# Stepwise substitutions in a minibinder against GreA

The target was transcription elongation factor GreA from Bacillota.

Target sequence: MAAKTFTMTAAGKAELEAELEQLKTEGRVDIAEKLKVARSYGDLSENSEYDEAKSEQAKIEARIQELEYQLENAVIVDSATGDKVSMGSKVTVLRKTDNQEFVYEIVGFSQSNPTAGKISDESPVGKALLGAGVGETVVVEAPIGNLEFEIKSID

Starting binder: SFEEMFQRIARVADSPAPDADVAVHEFWLHMSLPELSPERRERIRRLLRRVRAKARRELRRAEDPRERRTIRELLRVINTILAEIEEIDQ

In silico complex, binder last:
Amino acid sequence: MAAKTFTMTAAGKAELEAELEQLKTEGRVDIAEKLKVARSYGDLSENSEYDEAKSEQAKIEARIQELEYQLENAVIVDSATGDKVSMGSKVTVLRKTDNQEFVYEIVGFSQSNPTAGKISDESPVGKALLGAGVGETVVVEAPIGNLEFEIKSID
Amino acid sequence: SFEEMFQRIARVADSPAPDADVAVHEFWLHMSLPELSPERRERIRRLLRRVRAKARRELRRAEDPRERRTIRELLRVINTILAEIEEIDQ
């Protein structure tokens, strides 16, 4: 872990800094209060609520440590190409098997949030899209068969 | 995030096996296993082994061809993920 660097755009770094700040302020305070309240309850309430709060605390602290490490080792890259998919590109694709459109933003691992459409450049889809241009069809070899994505636009 | 994708699978882990198909497939497509921490890889490994065991039991009992196909596809994706985790962690 100590030797790893994390590439990201300047905007991506700012987003991670905002997440870190929120966790260190609202996140820590909220969970500390939950633990305090859970410990003040009687036997039946204390067991389940306390255990849940402790689990949540561990997740918050692990995320904080991860963010601090990533930000300390961040390398900023330009997001500046419009002709080919690159780090920071926002790509509209058509999945050809069912004609559904998707919008992906290609980000570094530190910013990955697939439910928001932000996928790592090292994920199966992200890796396949890198370097492709508008009109090109890329293939992802998924376990259940090949998926074909046609690039409709790059922003 | 990993946690959001993990929880999408966890929420359906005790539901009928076909319910997990989309969540597990999207996990494979959009997450990079080598970029996860060893702890996160172990967490997803344990969850997927639980989903796999349930899916195997249901496949033995399922009669509907479409349901059977969905369960088999789920098992294929799970086994792919588990094999990739094993390769990374060796």

All structures and changes in binding described here were computed, and none was checked by experiment.

## 1. Binder His25, Glu35 and Arg40

Once the binder had valine in place of His25, lysine in place of Glu35 and glutamine in place of Arg40, predicted affinity was far lower. His25 had rested against target Ile144, and Arg40 had formed a salt bridge with target Glu66. Glu35, in a binder loop, had hydrogen-bonded to target Ser120 and lain against target Phe109 and Glu122. The variant could not be placed reliably, and the starting design remained the incumbent.

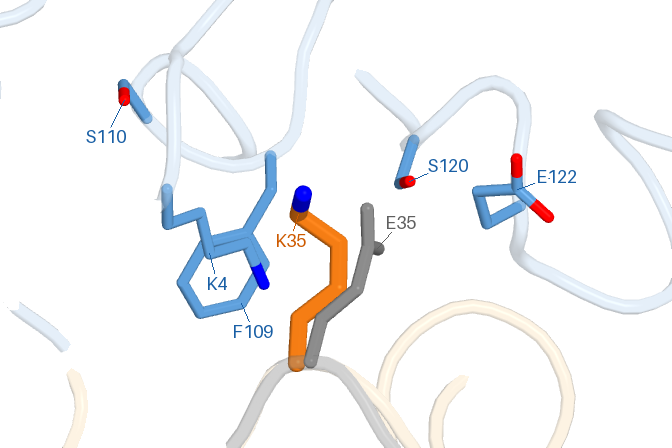
Lysine (orange) in place of Glu35 (gray), overlaid on the earlier pose, with target Phe109, Ser120 and Glu122 in blue. Here and below, any dashes link polar atoms that lie close in one sampled model; the discussion ignores those that don't recur across predictions.

## 2. Binder Leu33 and Glu35

According to the prediction, the variant with proline in place of Leu33 and arginine in place of Glu35 bound far worse than the incumbent. No dependable binding arrangement emerged. Leu33 had made no lasting target contact, but proline could have distorted its loop, and arginine could not accept a side-chain hydrogen bond as glutamate could.

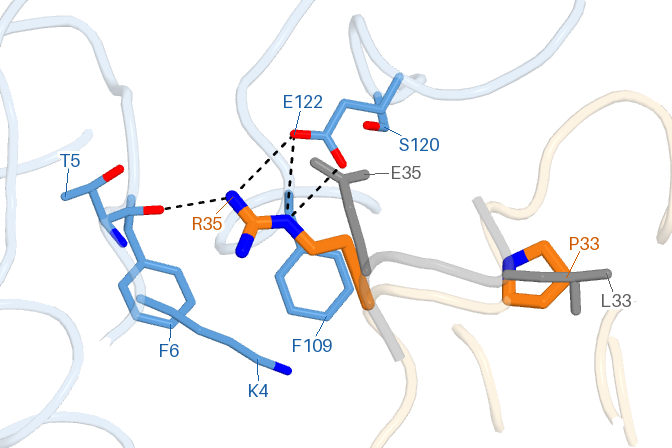
Arginine in place of Glu35 and proline in place of Leu33, with target Phe109, Ser120 and Glu122.

## 3. Binder Glu4, Gln7 and Glu35

On this prediction, lysine in place of both Glu4 and Gln7, with histidine in place of Glu35, made binding much weaker. In helix 1, Glu4 had hydrogen-bonded to target Thr115, while Gln7 had no regular partner. Replacing both hydrogen-bonding carboxylates may have been the cost, but the complex was too uncertain to show it.

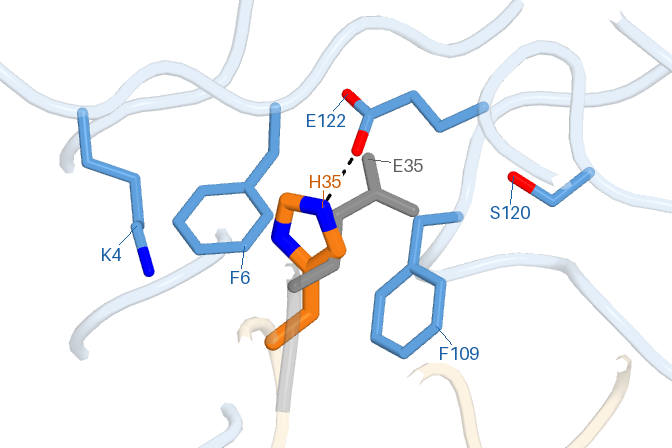
Histidine in place of Glu35, with target Phe109, Ser120 and Glu122.

## 4. Binder Glu4 and Glu35

With leucine in place of Glu4 and lysine in place of Glu35, expected affinity decreased sharply. The binder found no convincing position. Glu35 had sat near a like charge, target Asp121, so a positive residue might have looked attractive there. Any such benefit was apparently outweighed, perhaps by losing the hydrogen bonds to target Thr115 and Ser120.

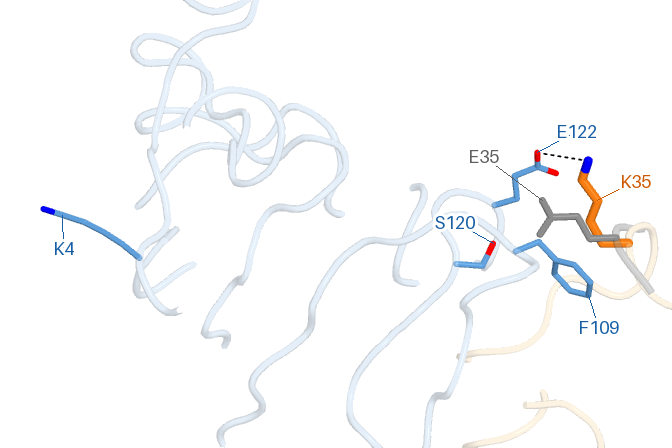
Lysine in place of Glu35, with target Lys4, Phe109, Ser120 and Glu122.

## 5. Binder Glu3, His25 and Glu73

The variant with tryptophan in place of both Glu3 and Glu73, and leucine in place of His25, was predicted to lose a great deal of affinity. Glu3 had not engaged the target, whereas His25 in helix 2 and Glu73 in helix 4 had both met target Ile144. An indole might have crowded that loop residue, though there was no trustworthy pose to inspect.

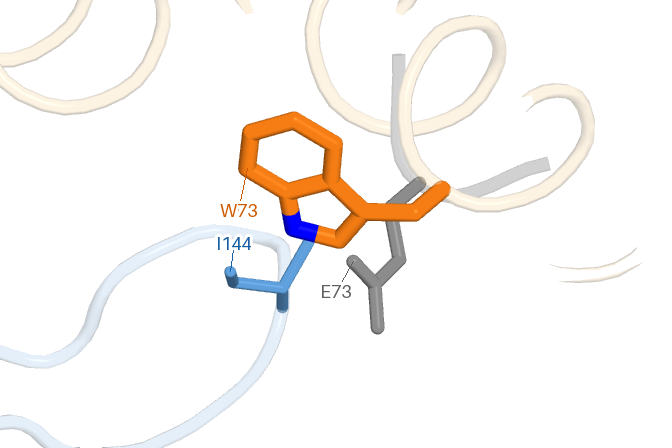
Tryptophan in place of Glu73, overlaid on the earlier pose, with target Ile144.

## 6. Binder Glu4, Gln7 and Glu35

This step put serine in place of both Glu4 and Gln7, and lysine in place of Glu35; computed affinity worsened greatly. Again the binding geometry was unresolved. Serine, though polar, may have been too short to reach target Thr115 from position 4. Suspicion also fell on losing Glu35, common to most of the setbacks so far but never tested alone.

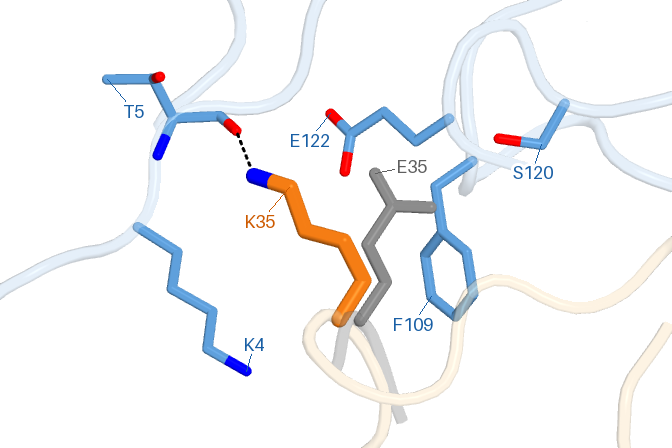
Lysine in place of Glu35, with target residues including Phe109, Ser120 and Glu122.

## 7. Binder Arg50, Arg56 and Glu73

Once glutamate stood in place of both Arg50 and Arg56, and lysine in place of Glu73, predicted affinity was higher. This variant became the incumbent. Positions 50 and 56, in helix 3, made no persistent target contact before or after. Lys73 lay against target Ile144 as the glutamate had, presumably through its methylene groups, while binder Val77 lost its contact with target Pro143. These contacts did not explain the gain.

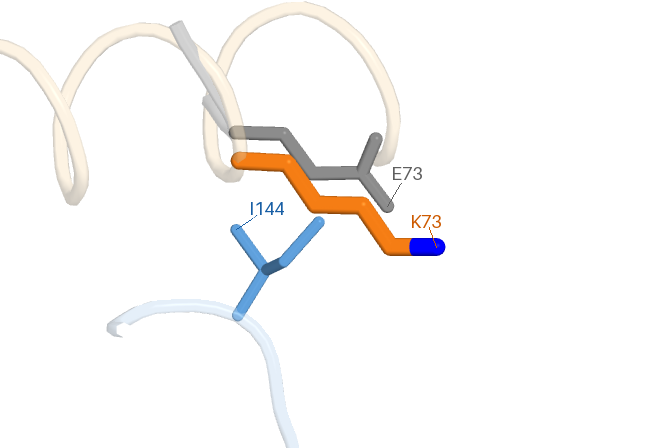
Lysine in place of Glu73, with target Ile144.

## 8. Binder Asp21 and Thr70

According to the prediction, the variant with leucine in place of Asp21 and glutamate in place of Thr70 bound better than the incumbent. Both substitutions were carried forward. Neither position, in helices 2 and 4 respectively, engaged the target in either form, but binder Val77 regained target Pro143. Both new residues generally favor helices more than those they replaced, so a steadier scaffold was one possible explanation.

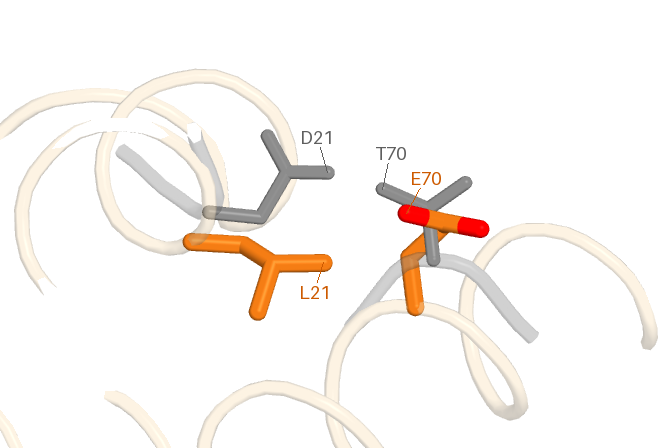
Leucine in place of Asp21 and glutamate in place of Thr70, with no target residue near enough to draw.

## 9. Binder Arg46 and Arg66

On this prediction, glutamate in place of both Arg46 and Arg66 made little difference to binding. These sites in helices 3 and 4 lacked a consistent target partner with either charge, which probably explained their tolerance. The incumbent stayed.

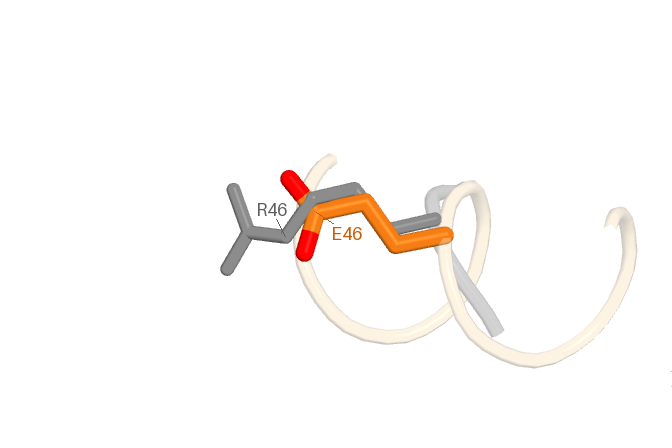
Glutamate in place of Arg46, with no target residue within drawing range.

## 10. Binder Gln7 and Arg40

With arginine in place of Gln7 and glutamine in place of Arg40, expected affinity stayed roughly where it was. Position 7 remained unengaged. In the incumbent, Arg40 no longer held its original salt bridge and only grazed target Phe109, so glutamine, which had no stable contact, apparently gave up little. Neither substitution was kept.

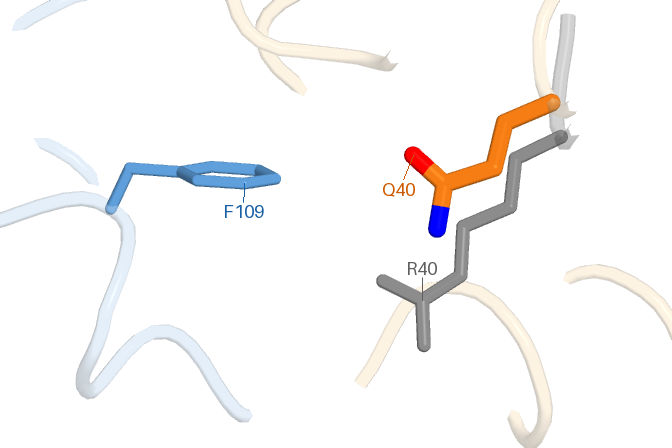
Glutamine in place of Arg40, with target Phe109.

## 11. Binder Val22 and His30

The variant with glutamate in place of Val22 and asparagine in place of His30 was predicted to lose affinity. His30, at the end of helix 2, had hydrogen-bonded to target Tyr104 and nestled among that ring and target Pro114, Ile119 and Val125. The smaller asparagine kept only Pro114 and Ile119. That poorer fit was the likely cause, although position 22, off the interface in both designs, could have acted through the fold.

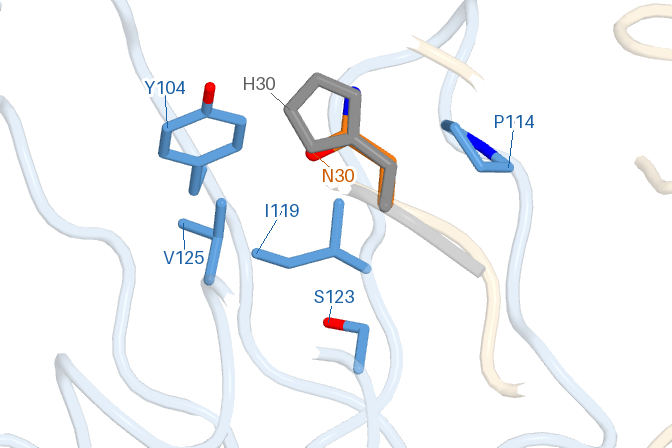
Asparagine in place of His30, with target Tyr104, Pro114, Ile119 and Val125.

## 12. Binder Ser1, Glu4 and Arg76

This step put histidine in place of Ser1, valine in place of Glu4 and glutamate in place of Arg76; computed affinity worsened severely. Ser1 had made a backbone hydrogen bond with target Asn113, whereas histidine merely brushed target Ser112, Asn113 and Pro114. Val4 leaned on target Thr115 without the former hydrogen bond. Glu76 settled against target Pro143, which the arginine had only skimmed, but this seemingly could not repay the polar contacts lost at the binder's amino terminus.

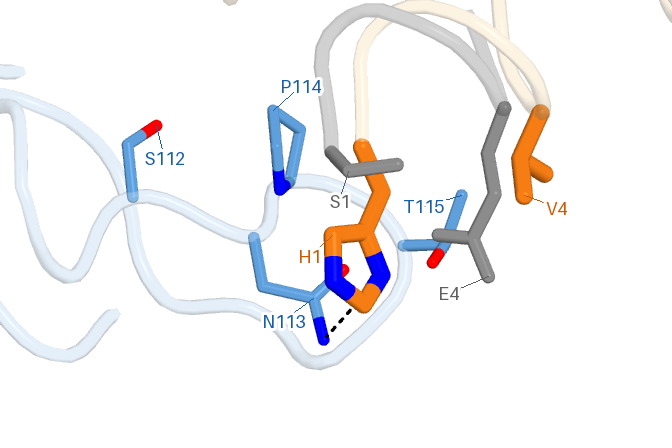
Histidine in place of Ser1 and valine in place of Glu4, with target Ser112 through Thr115.

## 13. Binder Gln7, Arg40 and Arg66

Once the binder carried arginine in place of Gln7, glutamine in place of Arg40 and glutamate in place of Arg66, predicted affinity was essentially unchanged. Arg7 now approached a like charge, target Lys59, with no evident penalty. Gln40 touched target Phe109 lightly, as the arginine had, and position 66 stayed unengaged. The incumbent was retained.

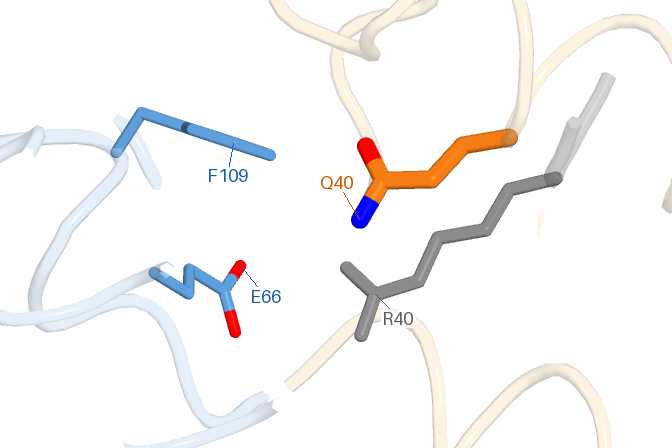
Glutamine in place of Arg40, with target Glu66 and Phe109.

## 14. Binder Val51, Lys54 and Arg61

According to the prediction, the variant with isoleucine in place of Val51, arginine in place of Lys54 and glutamate in place of Arg61 bound about as well as the incumbent. None of these helix 3 positions held a target contact before or after, consistent with the neutral result. The substitutions were not adopted.

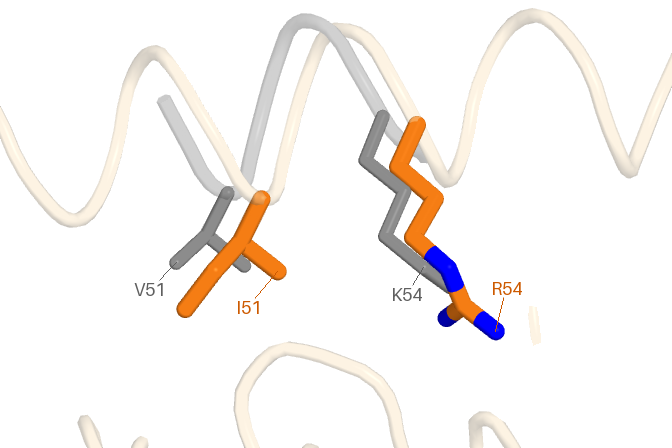
Isoleucine in place of Val51 and arginine in place of Lys54, with no target residue close enough to show.

## 15. Binder Leu29 and Arg76

On this prediction, histidine in place of Leu29 and tyrosine in place of Arg76 made binding far weaker. Leu29, in helix 2, had shared a backbone-to-backbone hydrogen bond with target Val125 and fitted against that residue and target Leu147. Arg76 had only glanced off target Pro143 and Ile144. A polar ring probably suited the leucine's hydrophobic site poorly, but the variant gave no reliable complex to confirm this.

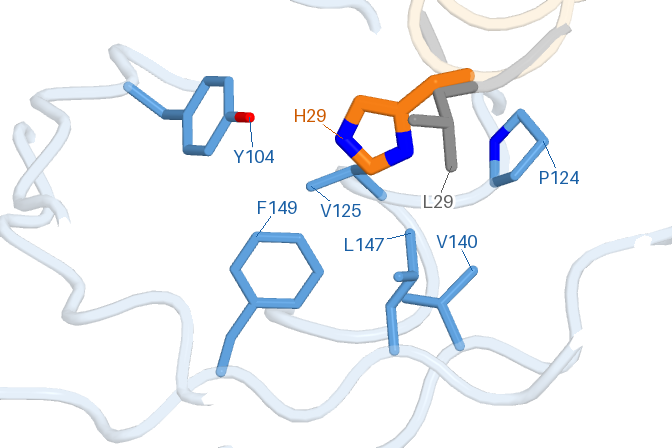
Histidine in place of Leu29, overlaid on the earlier pose, with target Val125, Val140 and Leu147.

## 16. Binder Trp28, Glu35 and Val77

With tyrosine in place of Trp28 and isoleucine in place of both Glu35 and Val77, expected affinity decreased steeply. Trp28, in helix 2, had spanned target Pro124, Val140, Ala142 and Pro143; the smaller tyrosine no longer reached Val140. Ile35 retained target Phe109 and Glu122 and added target Phe6, but lacked the hydrogen bond to target Ser120. Ile77 met target Pro143 just as valine had, leaving positions 28 and 35 as the likelier causes.

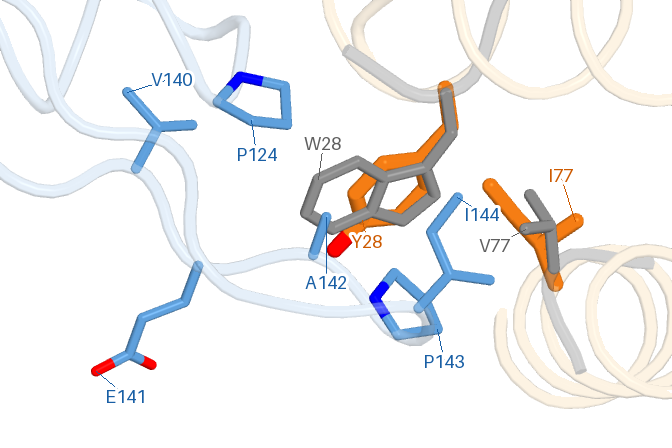
Tyrosine in place of Trp28 and isoleucine in place of Val77, with target Pro124, Val140, Ala142 and Pro143.

## 17. Binder Ser1, Leu29 and Arg76

The variant with alanine in place of Ser1, aspartate in place of Leu29 and glutamate in place of Arg76 was predicted to lose much of its affinity. Its placement on the target was uncertain. Alanine might still have allowed the backbone hydrogen bond with target Asn113, and Arg76 had been marginal. The more plausible penalty was bringing a carboxylate against nonpolar target Val125 and Leu147.

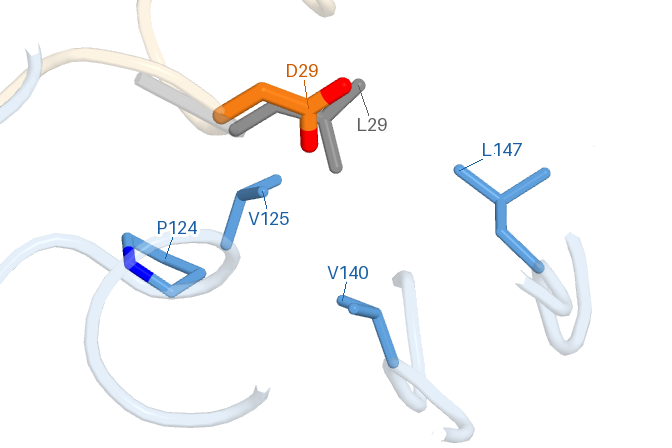
Aspartate in place of Leu29, overlaid on the earlier pose, with target Pro124, Val125, Val140 and Leu147.

## 18. Binder His25, Leu29 and Ser32

This step put phenylalanine in place of His25, valine in place of Leu29 and tyrosine in place of Ser32; computed affinity worsened drastically. His25 had lain against target Ala142 and Ile144, and the loop residue Ser32 against target Glu122. The larger aromatics may have crowded those sites, and valine may have fallen short of leucine's reach. Without a credible pose, these possibilities could not be separated.

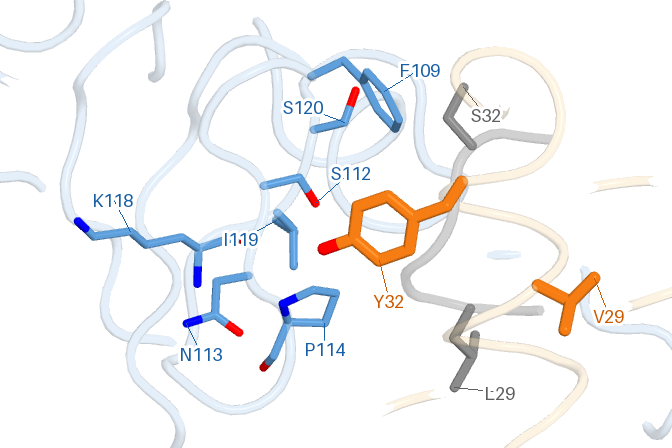
Tyrosine in place of Ser32 and valine in place of Leu29, overlaid on the earlier pose, with target Phe109, Pro114, Ile119 and Ser120.

## The resulting design and what GreA favored

The best design was the incumbent from step 8, predicted to bind far better than the start. It carried leucine in place of Asp21, lysine in place of Glu73, and glutamate in place of Arg50, Arg56 and Thr70.

Final binder: SFEEMFQRIARVADSPAPDALVAVHEFWLHMSLPELSPERRERIRRLLREVRAKAERELRRAEDPRERREIRKLLRVINTILAEIEEIDQ

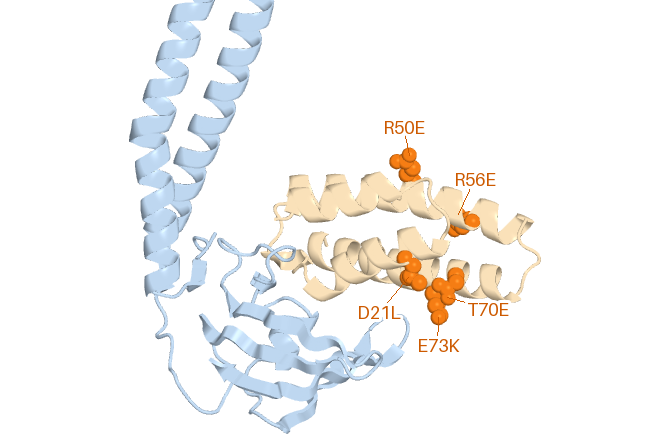
The whole final complex, with the target pale blue, the binder pale orange and the side chains that differ from the start as orange spheres.

The predictions favored keeping the central contacts intact, and the gains came with substitutions mostly outside the interface. Helix 2 appeared to carry the core: a broad aromatic at Trp28 reaching target Val140, an aliphatic side chain at Leu29 against target Val125 and Leu147, and a hydrogen-bonding ring at His30 beside target Tyr104. Binder His25, Lys73, Val77 and Thr80 covered the target loop around Pro143 and Ile144. Nonpolar Met5 and Met31 met target Pro114, and Leu36 met target Phe109.

Around that core, the predictions favored retaining the hydrogen bonds from binder Ser1, Glu4 and Glu35 to target Asn113, Thr115 and Ser120, respectively. They disfavored variants with smaller residues at positions 28 to 30, polar ones at 29, or any tested replacement of Glu4 or Glu35, even a positive charge at 35 beside the target's acidic loop. Because every step combined substitutions, each of these preferences remained an inference.